**Questions and Answers on an Antibody Against a MIF-Related Protein**

Q: What chemical problem does this site pose?

A: The target is the phenylpyruvate tautomerase MIF-related protein from an unclassified Campylobacter, and the site at issue is a mixed surface. Greasy patches around Phe12, Ala23 and Phe90 lie close to acidic residues such as Asp46, Asp95 and Glu96, with the basic Lys15 and Arg88 nearby. Gly22, Gly89 and Gly91 have no side chains to grip, so a binder must press against them or reach their backbone. The binder here is an antibody Fv, a heavy-chain and a light-chain variable domain, with each chain numbered sequentially from its first residue. Every structure and every verdict on binding below is computed from a modelled interface, not measured at the bench.

Target sequence: MPYIDAKFSAKFDEKTRANLAGALCNAVSEAFGKKSESIMSAVECDKALFIAQNALDSGAYIAISLLGTSVEKSKCEVCVRLVSEALRGFGINPDEVYVTFHLIPLWGRGEKML

Starting antibody: VH: QVQLQQSGPEVVKPGASVKMSCKASGYRFTSSSIHWVRQKPGQGLDWIGYILLRSGDTDYDEKFKGKATLTSDTSTSTAYMELSSLRSEDTAVYYCARLLTISKDGNLKTYWGQGTLVTVSS VL: DIVMTQSPDSLAVSLGERVTMNCKSSQSLQLSNYEVNLLAWYQQKPGQSPKLLIYWADYRASGVPDRFSGSGSGTDFTLTISSVQAEDVAVYYCQQYRYGITFGGGTKLEIK

The two are predicted to dock like this:
């Protein structure tokens, strides 16, 4: 059920984009105890990301949607740490990574509501 | 064009401290971390730690906690390492490096300083 | 703590020979189900700073000659030089970067 919407400054090849998706999936799965098979991710690369007027070469924005109306902040803290650690392996500067959590109470999957 | 220029060699006595510098040029200083690596004479490479240059956050290998202190000055694009309570076994070349940083083109890049020789002699 | 073990400690070969050297990690360096392995190889020539050769186990860094290649996954990795040149005299280090950073002990390459 979690959905990960990831934007990266750098141009990553197809193999690396798949590996980024896997790494983010693993981080979210571990932090929130969700099965990897239920996690969808979108990976967008070569994005024009800025902090103030500075264009980022190695930045990322990671938006994580979670089913429900509440979440434990301690799990979000773990998730931020795991995401940061995983993205460092891809040469991404932790100082230029933003992670946000979005609680979604109404969630459809296929022809049904959850 | 990316360059890391390290401070000159140091000769010190046991028990002293030394602070060395690493001046960065050719890129936006806060866009990456700076790592520090020790190489004892005739030996391999030991990772000491890194500093994140936007936040100032640091992390150290366990054996260097309490031994090394990493700081920076963004106004001069300079990273620093201070080593305390030096002993003869701390004699080594100390490198600063921009390790494995993704560039916009999707390739990882690494840049090393020229190294600072620290000699600890009685 | 991750232990990185390189073998052999040294080797001497003739110009033009194919060389392989090995790096073993005490823990898997594979980050996800897709095959990214957080392993790099460096070359350090006498009196010089290290130079990046390979990252993600098998990606050649910019400007590195085609004769250098990396392979392996998980815990076992190999650097190959397809035809050794005189300028390849160096010490070669592997480095893991999945769990902090750890360098291997190095493999010294000499020409007979």
């Amino acid at each position: 059920m979690p959905y990960i919407d990831a934007k990266f400054s750098a141009k990553f090849d197809e193999k690396t984009r798949a590996n980024l998706a896997g790494a983010l999936c693993n981080a979210v799965s571990e932090a929130f105890g969700k099965k990897s098979e239920s996690i969808m991710s979108a990976v967008e690369c070569d994005k024009a990301l800025f902090i103030a007027q500075n264009a980022l070469d190695s930045g990322a924005y990671i938006a994580i949607s979670l089913l429900g109306t509440s979440v434990e902040k301690s799990k979000c803290e773990v998730c931020v740490r795991l995401v940061s650690e995983a993205l460092r392996g891809f040469g991404i500067n932790p100082d230029e990574v933003y992670v946000t959590f979005h609680l979604i109470p109404l969630w459809g999957r296929g022809e049904k509501m959850l | 064009q990316v360059q890391l220029q390290q401070s000159g060699p140091e000769v010190v006595k046991p028990g002293a401290s030394v602070k060395m510098s690493c001046k960065a040029s050719g890129y936006r200083f806060t866009s990456s971390s700076i790592h520090w690596v020790r190489q004892k004479p005739g030996q391999g490479l030991d990772w000491i730690g890194y500093i994140l240059l936007r936040s100032g956050d640091t992390d150290y290998d366990e054996k260097f906690k309490g031994k090394a202190t990493l700081t920076s000055d963004t106004s001069t694009s300079t990273a620093y390492m201070e080593l305390s309570s030096l002993r003869s076994e701390d004699t080594a070349v100390y490198y600063c490096a921009r390790l494995l940083t993704i560039s916009k083109d999707g390739n990882l890049k690494t840049y090393w300083g020229q190294g600072t020789l620290v000699t600890v002699s009685s | 703590d991750i232990v990185m073990t390189q073998s052999p400690d040294s080797l001497a070969v003739s110009l033009g020979e194919r060389v392989t050297m090995n790096c073993k990690s005490s823990q898997s360096l594979q980050l996800s189900n897709y095959e990214v392995n957080l392993l790099a190889w460096y070359q350090q020539k006498p009196g010089q700073s290290p130079k990046l050769l390979i990252y993600w186990a098998d990606y050649r860094a910019s400007g590195v000659p085609d004769r250098f290649s990396g392979s392996g996954s998980g815990t076992d990795f190999t650097l190959t030089i397809s035809s050794v040149q005189a300028e390849d005299v160096a010490v070669y280090y592997c480095q893991q970067y999945r769990y902090g950073i750890t360098f291997g002990g190095g493999t010294k390459l000499e020409i007979k």

The starting antibody is the first parent. Each mutant is compared with the current parent, and replaces it only if it is predicted to bind better.

Q: Would you expect L31D, in light-chain CDR1, to loosen this binder's predicted hold on the target?

A: No, the predicted hold is about unchanged, and the parent stays. Light-chain Leu31 packs against target Ala23 and Phe90. Asp31 gives up that greasy contact and hydrogen-bonds to target Asn26, which light-chain Asn33 now also contacts. A polar contact seems to replace a nonpolar one at roughly equal value.

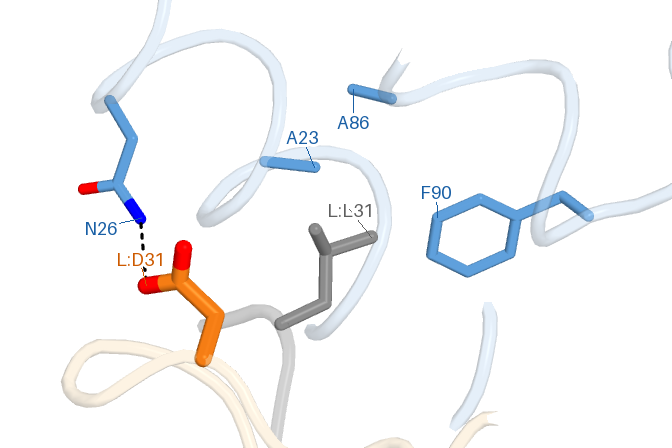
Light-chain L31D, with the old side chain in gray, the new one in orange and target residues Ala23, Asn26, Ala86 and Phe90 in blue. Throughout, dashed lines are the polar contacts of just the one model drawn; the text goes by what most predictions agree on, which may be fewer bonds.

Q: Up, down or flat: predicted binding after Y50T in heavy-chain CDR2?

A: Flat, by prediction, so the parent is kept. Heavy-chain Tyr50 packs against target Arg88 and hydrogen-bonds to it. The shorter Thr50 makes no lasting contact with the target. Elsewhere, the backbone of heavy-chain Ser31 gains a hydrogen bond to target Ser58, while heavy-chain Lys104 no longer packs against target Asp57. The contact with Arg88 appears to contribute little in this model.

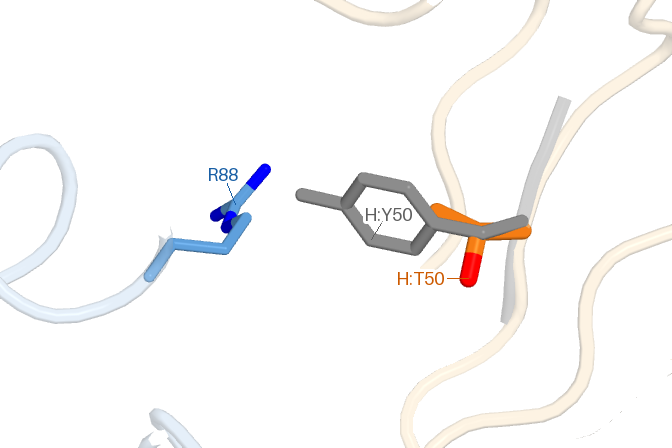
Heavy-chain Y50T beside target residue Arg88.

Q: Does R28Y, in heavy-chain CDR1, leave the predicted affinity of the binder intact?

A: Yes, predicted affinity is about intact, and the parent does not change. Heavy-chain Arg28 packs against target Asn54 and forms a salt bridge with target Glu96. Tyr28 still packs against Asn54 and adds a hydrogen bond to it, but it has no charge to offer Glu96. The mutant also loses the backbone hydrogen bond from heavy-chain Thr30 to target Asn93, and heavy-chain Arg54 loses hydrogen bonds to the backbone of Asp95 and to Tyr98. With so much lost, the contacts alone do not explain the level result.

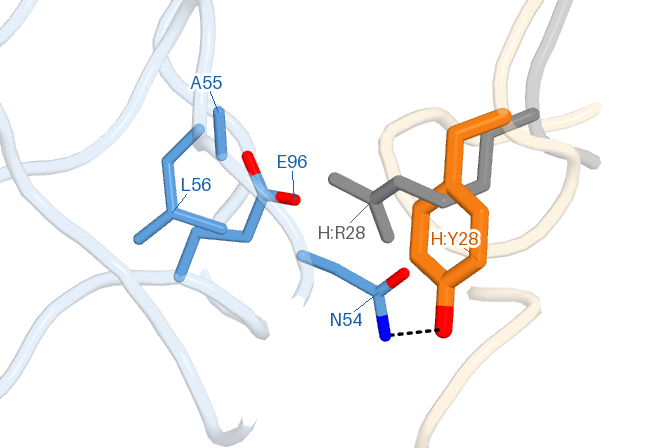
Heavy-chain R28Y near target residues Asn54, Ala55, Leu56 and Glu96.

Q: Suppose someone swapped in V36Y, in light-chain CDR1. Would that be an upgrade for predicted binding?

A: No, the prediction is more of a wash, and the parent stands. Light-chain Val36 packs against target Asn19 and Phe90. Tyr36 keeps both contacts, extends the packing to Lys15 and Thr16, and adds a hydrogen bond to Thr16 and a backbone one to Asn19. The longer list of contacts brings no predicted gain, and nothing in it says why.

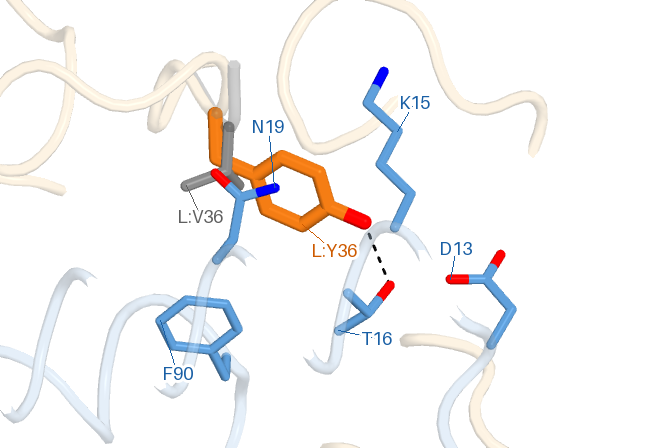
Light-chain V36Y near target residues Asp13, Lys15, Thr16, Asn19 and Phe90.

Q: Is this binder predicted to be a worse binder after G106Y, in heavy-chain CDR3, than the parent is?

A: Yes, it is predicted to bind far worse, and the parent remains. Heavy-chain Gly106 only grazes target Lys11. Tyr106 packs against Lys11, Phe12 and Asp13, yet heavy-chain Arg54 loses its hydrogen bonds to the Asp95 backbone and Tyr98, and heavy-chain Ile102 loses its packing on target Ile92. The likely reason is size: a large ring where there was no side chain may push the neighbouring contacts out of place.

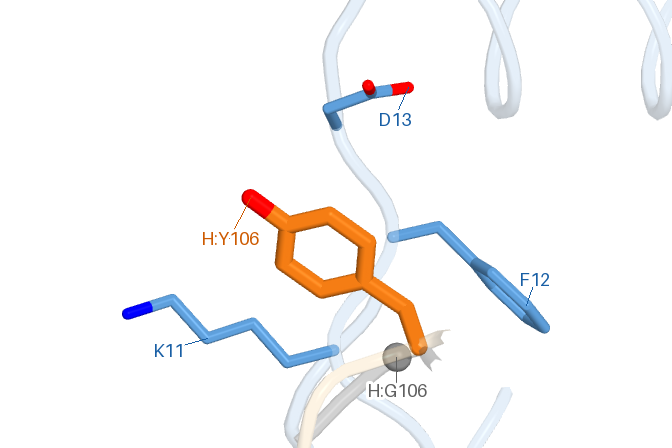
Heavy-chain G106Y near target residues Lys11, Phe12 and Asp13.

Q: Would you expect L53N, in heavy-chain CDR2, to loosen the predicted hold on the target?

A: No, the predicted hold is about the same, so the parent carries on. Heavy-chain Leu53 meets target Asp95 through a backbone hydrogen bond. Asn53 loses that bond and merely brushes Asp95, and the backbone hydrogen bond from light-chain Glu35 to target Asn19 goes too. Since the Leu53 side chain has no firm contact of its own, changing it may put little at stake.

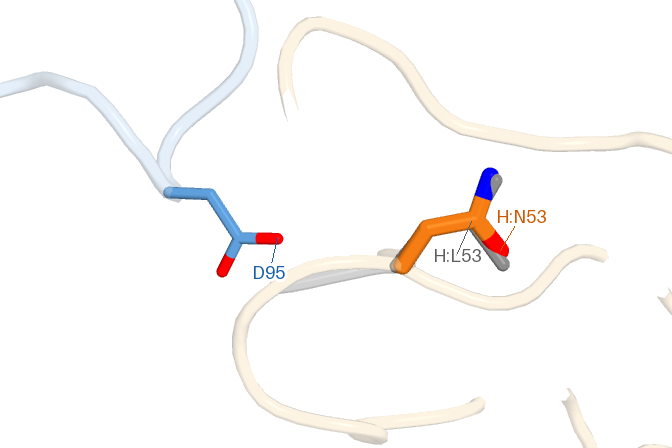
Heavy-chain L53N beside target residue Asp95.

Q: Up, down or flat: predicted binding after S31N in heavy-chain CDR1?

A: Flat again in the prediction, and the parent is unchanged. Heavy-chain Ser31 makes a backbone hydrogen bond to target Asn93. The Asn31 side chain instead hydrogen-bonds to the backbone of target Ala55. Around it, the salt bridge to target Glu96 passes from heavy-chain Arg28 to Arg54, and the backbone hydrogen bonds of Thr30 to Asn93 and Leu53 to Asp95 disappear. Glu96 still has a positive partner, which may help to keep the balance.

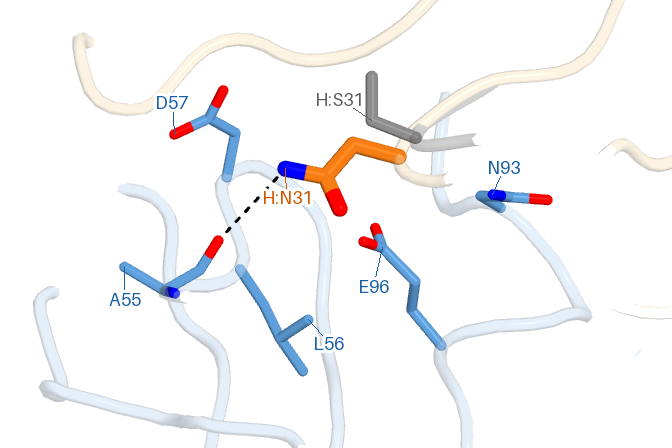
Heavy-chain S31N near target residues Ala55, Leu56, Asp57, Asn93 and Glu96.

Q: Does L100P, in heavy-chain CDR3, leave the predicted affinity intact?

A: No, predicted affinity drops, and the parent is retained. Both Leu100 and Pro100 have only a marginal contact with target Gly91. Heavy-chain Arg28 gains a hydrogen bond to the backbone of Ala55, while Thr30 loses its backbone hydrogen bond to Asn93. Those contacts do not account for the fall; proline's rigid ring may alter the shape of the loop.

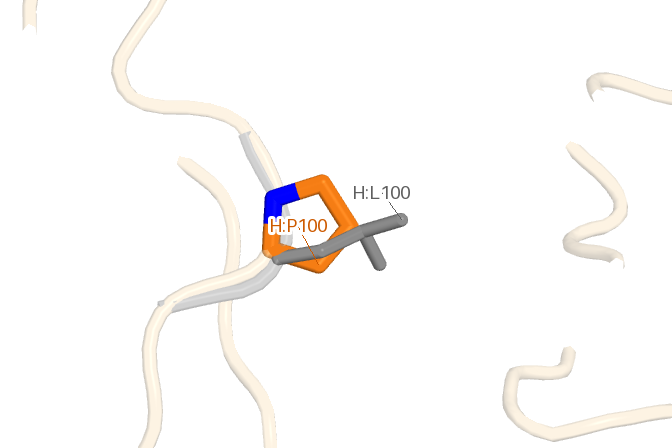
Heavy-chain L100P, with no target residue close enough to be drawn.

Q: Suppose someone swapped in D58E, in light-chain CDR2. Would that be an upgrade for predicted binding?

A: No, it is predicted to be roughly a wash, and the parent stays in place. Light-chain Asp58 sits near target Lys15 with only slight contact. Glu58 carries the same charge on a longer side chain and forms a salt bridge with Lys15. Heavy-chain Tyr50 meanwhile stops packing against Arg88. The new charge pair may cost about as much to free from water as it returns.

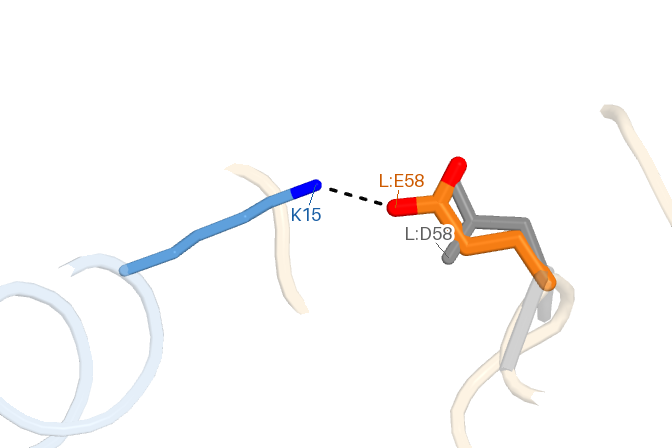
Light-chain D58E beside target residue Lys15.

Q: Is this binder predicted to be a worse binder after Y97W, in light-chain CDR3, than the parent is?

A: No, it is predicted to bind better, and this mutant becomes the new parent. Light-chain Tyr97 packs against target Gly89. Trp97 keeps that packing and adds a hydrogen bond to the backbone of target Arg88, while light-chain Tyr34 loses its packing on target Ala18. A broader aromatic side chain that can also hydrogen-bond seems to suit this exposed stretch of backbone.

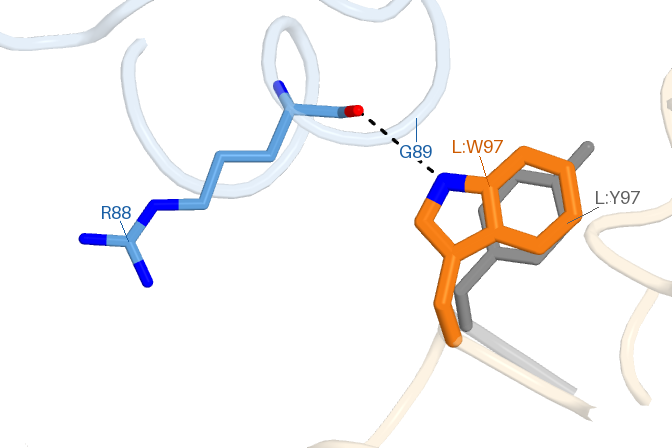
Light-chain Y97W near target residues Arg88 and Gly89.

Q: With Trp97 now in the parent, would you expect S103D, in heavy-chain CDR3, to loosen the predicted hold?

A: No, the predicted hold is about unchanged, and the Trp97 parent continues. Heavy-chain Ser103 lies at the edge of target Ala10 and Asp57, and Asp103 touches them just as lightly. Light-chain Glu35 gains a salt bridge with target Lys15. Placing a negative charge near the target's own Asp57 offers no obvious attraction, which fits the lack of a gain.

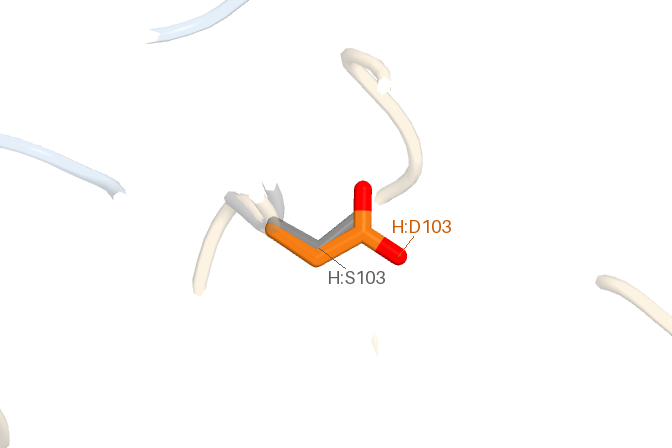
Heavy-chain S103D, with no target residue close enough to be drawn.

Q: Up, down or flat: predicted binding after I102V in heavy-chain CDR3?

A: Up, by prediction, so the parent now carries both Trp97 and Val102. Heavy-chain Ile102 packs against target Ala10, Phe12, Ser58, Gly91 and Ile92, and shares a backbone-to-backbone hydrogen bond with Gly91. Val102 keeps all of this except the packing on Ile92. Heavy-chain Gly106 also loses a backbone-to-backbone hydrogen bond with Lys11. The contacts show losses rather than gains, so the reason is uncertain; a slightly smaller side chain may simply be less crowded here.

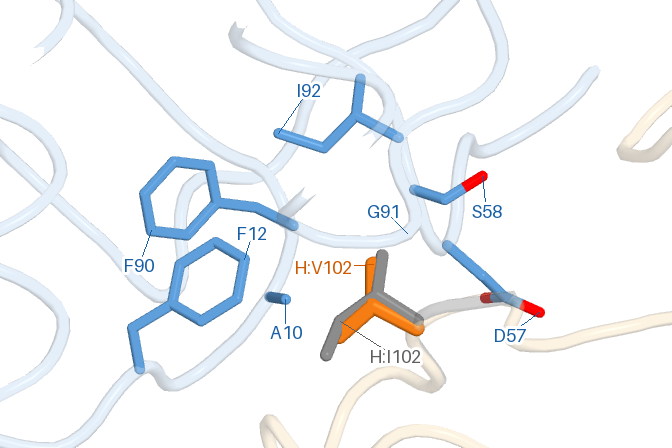
Heavy-chain I102V near target residues Ala10, Phe12, Asp57, Ser58, Phe90, Gly91 and Ile92.

Q: Does Y34L, in light-chain CDR1, leave the predicted affinity of this parent intact?

A: No, predicted affinity actually increases, and Leu34 joins Trp97 and Val102 in the parent. Light-chain Tyr34 packs against target Gly22 alone. Leu34 packs against Asn19, Gly22 and Ala23. Nearby, light-chain Asn33 gains a hydrogen bond to target Asn26 and Tyr59 packs against Asp13, while Leu31 loses its contact with Ala86 and Ser32 loses both its backbone hydrogen bond to Asn26 and its packing there. A compact, greasy side chain probably suits the small residues on this helix.

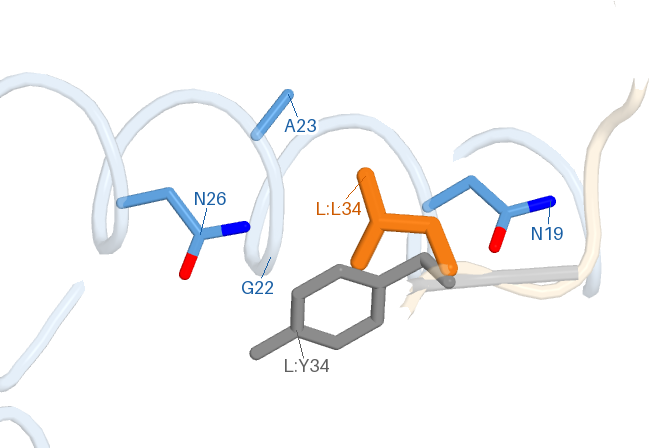
Light-chain Y34L near target residues Asn19, Gly22, Ala23 and Asn26.

Q: Suppose someone swapped in T30I, in heavy-chain CDR1. Would that be an upgrade for predicted binding?

A: No, it is predicted to be about even, and the parent is kept. In this parent, heavy-chain Thr30 makes only faint contact with target Glu96, and Ile30 makes no stable contact at all. Heavy-chain Ser31 gains a hydrogen bond to Glu96 and Arg54 a salt bridge with it. A nonpolar side chain has little to offer an acidic neighbour, but little was resting on this position.

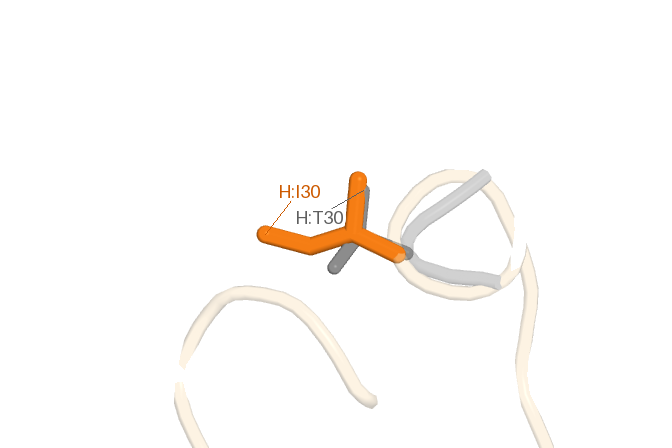
Heavy-chain T30I, with no target residue close enough to be drawn.

Q: Is this binder predicted to be a worse binder after G106S, in heavy-chain CDR3, than the parent is?

A: Yes, it is predicted to bind worse, and the parent stands. Heavy-chain Gly106 lightly touches target Ala10, Lys11 and Phe12, whereas Ser106 packs against Phe12. Heavy-chain Ser31 and Tyr50 gain packing on Glu96 and Arg88. In exchange, heavy-chain Arg28 loses its packing on Asn54, light-chain Glu35 its backbone hydrogen bond to Asn19, and light-chain Tyr59 its packing on Asp13. Even a small side chain seems to be more than this spot accommodates.

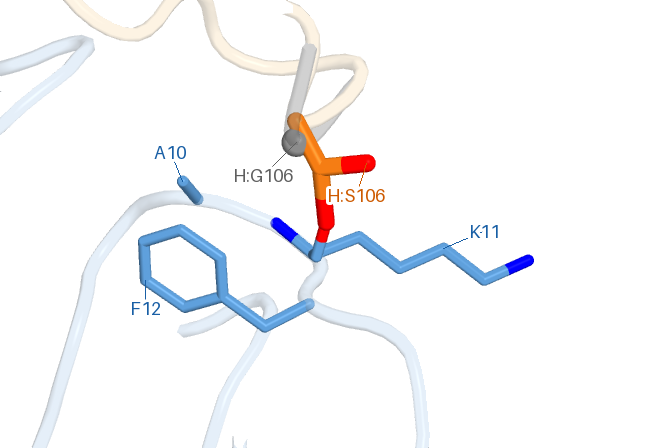
Heavy-chain G106S near target residues Ala10, Lys11 and Phe12.

Q: Which design is the overall best?

A: It is the parent carrying light-chain Y97W, heavy-chain I102V and light-chain Y34L, predicted to bind far better than the starting antibody.

Final antibody: VH: QVQLQQSGPEVVKPGASVKMSCKASGYRFTSSSIHWVRQKPGQGLDWIGYILLRSGDTDYDEKFKGKATLTSDTSTSTAYMELSSLRSEDTAVYYCARLLTVSKDGNLKTYWGQGTLVTVSS VL: DIVMTQSPDSLAVSLGERVTMNCKSSQSLQLSNLEVNLLAWYQQKPGQSPKLLIYWADYRASGVPDRFSGSGSGTDFTLTISSVQAEDVAVYYCQQWRYGITFGGGTKLEIK

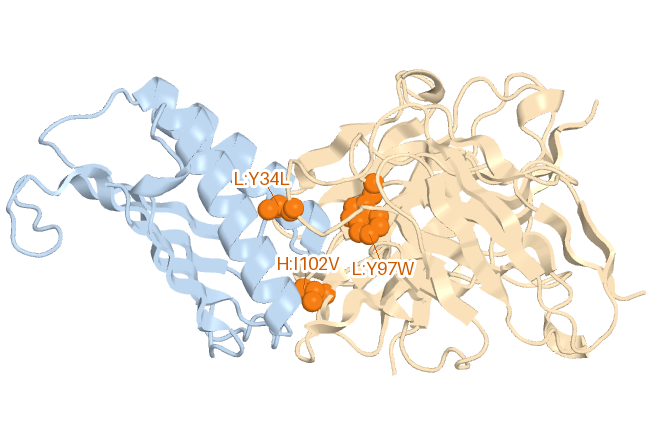
The whole final complex, with the target in pale blue, the binder in pale orange and the side chains that differ from the start as orange spheres.

Q: What does this target want from a binder?

A: On the light chain, the predictions favor a broad aromatic at position 97, where Trp does better than Tyr against Gly89 and the Arg88 backbone. They favor a compact nonpolar residue at 34, where Leu beats Tyr beside Asn19, Gly22 and Ala23. On the heavy chain, they favor Val over Ile at 102, in the pocket formed by Ala10, Phe12, Ser58 and Gly91, though the contacts leave the reason open.

The clearest thing to avoid is a side chain at heavy-chain 106: Ser is predicted to be worse than Gly, and Tyr far worse. Proline at heavy-chain 100 is also disfavored. The single changes tried at heavy-chain 28, 30, 31, 50, 53 and 103, and at light-chain 31, 36 and 58, are all predicted to make little difference, even when they add a hydrogen bond or salt bridge. Extra contacts are therefore not a reliable guide by themselves.

The final model also relies on positions that were never varied. Heavy-chain Arg54 and Lys104 offer positive charge to the acidic Asp95 and Asp46, and light-chain Trp56 packs against Thr16 and Phe90. Their chemistry matches their surroundings, so keeping them is a sensible default, but how much each one matters remains untested.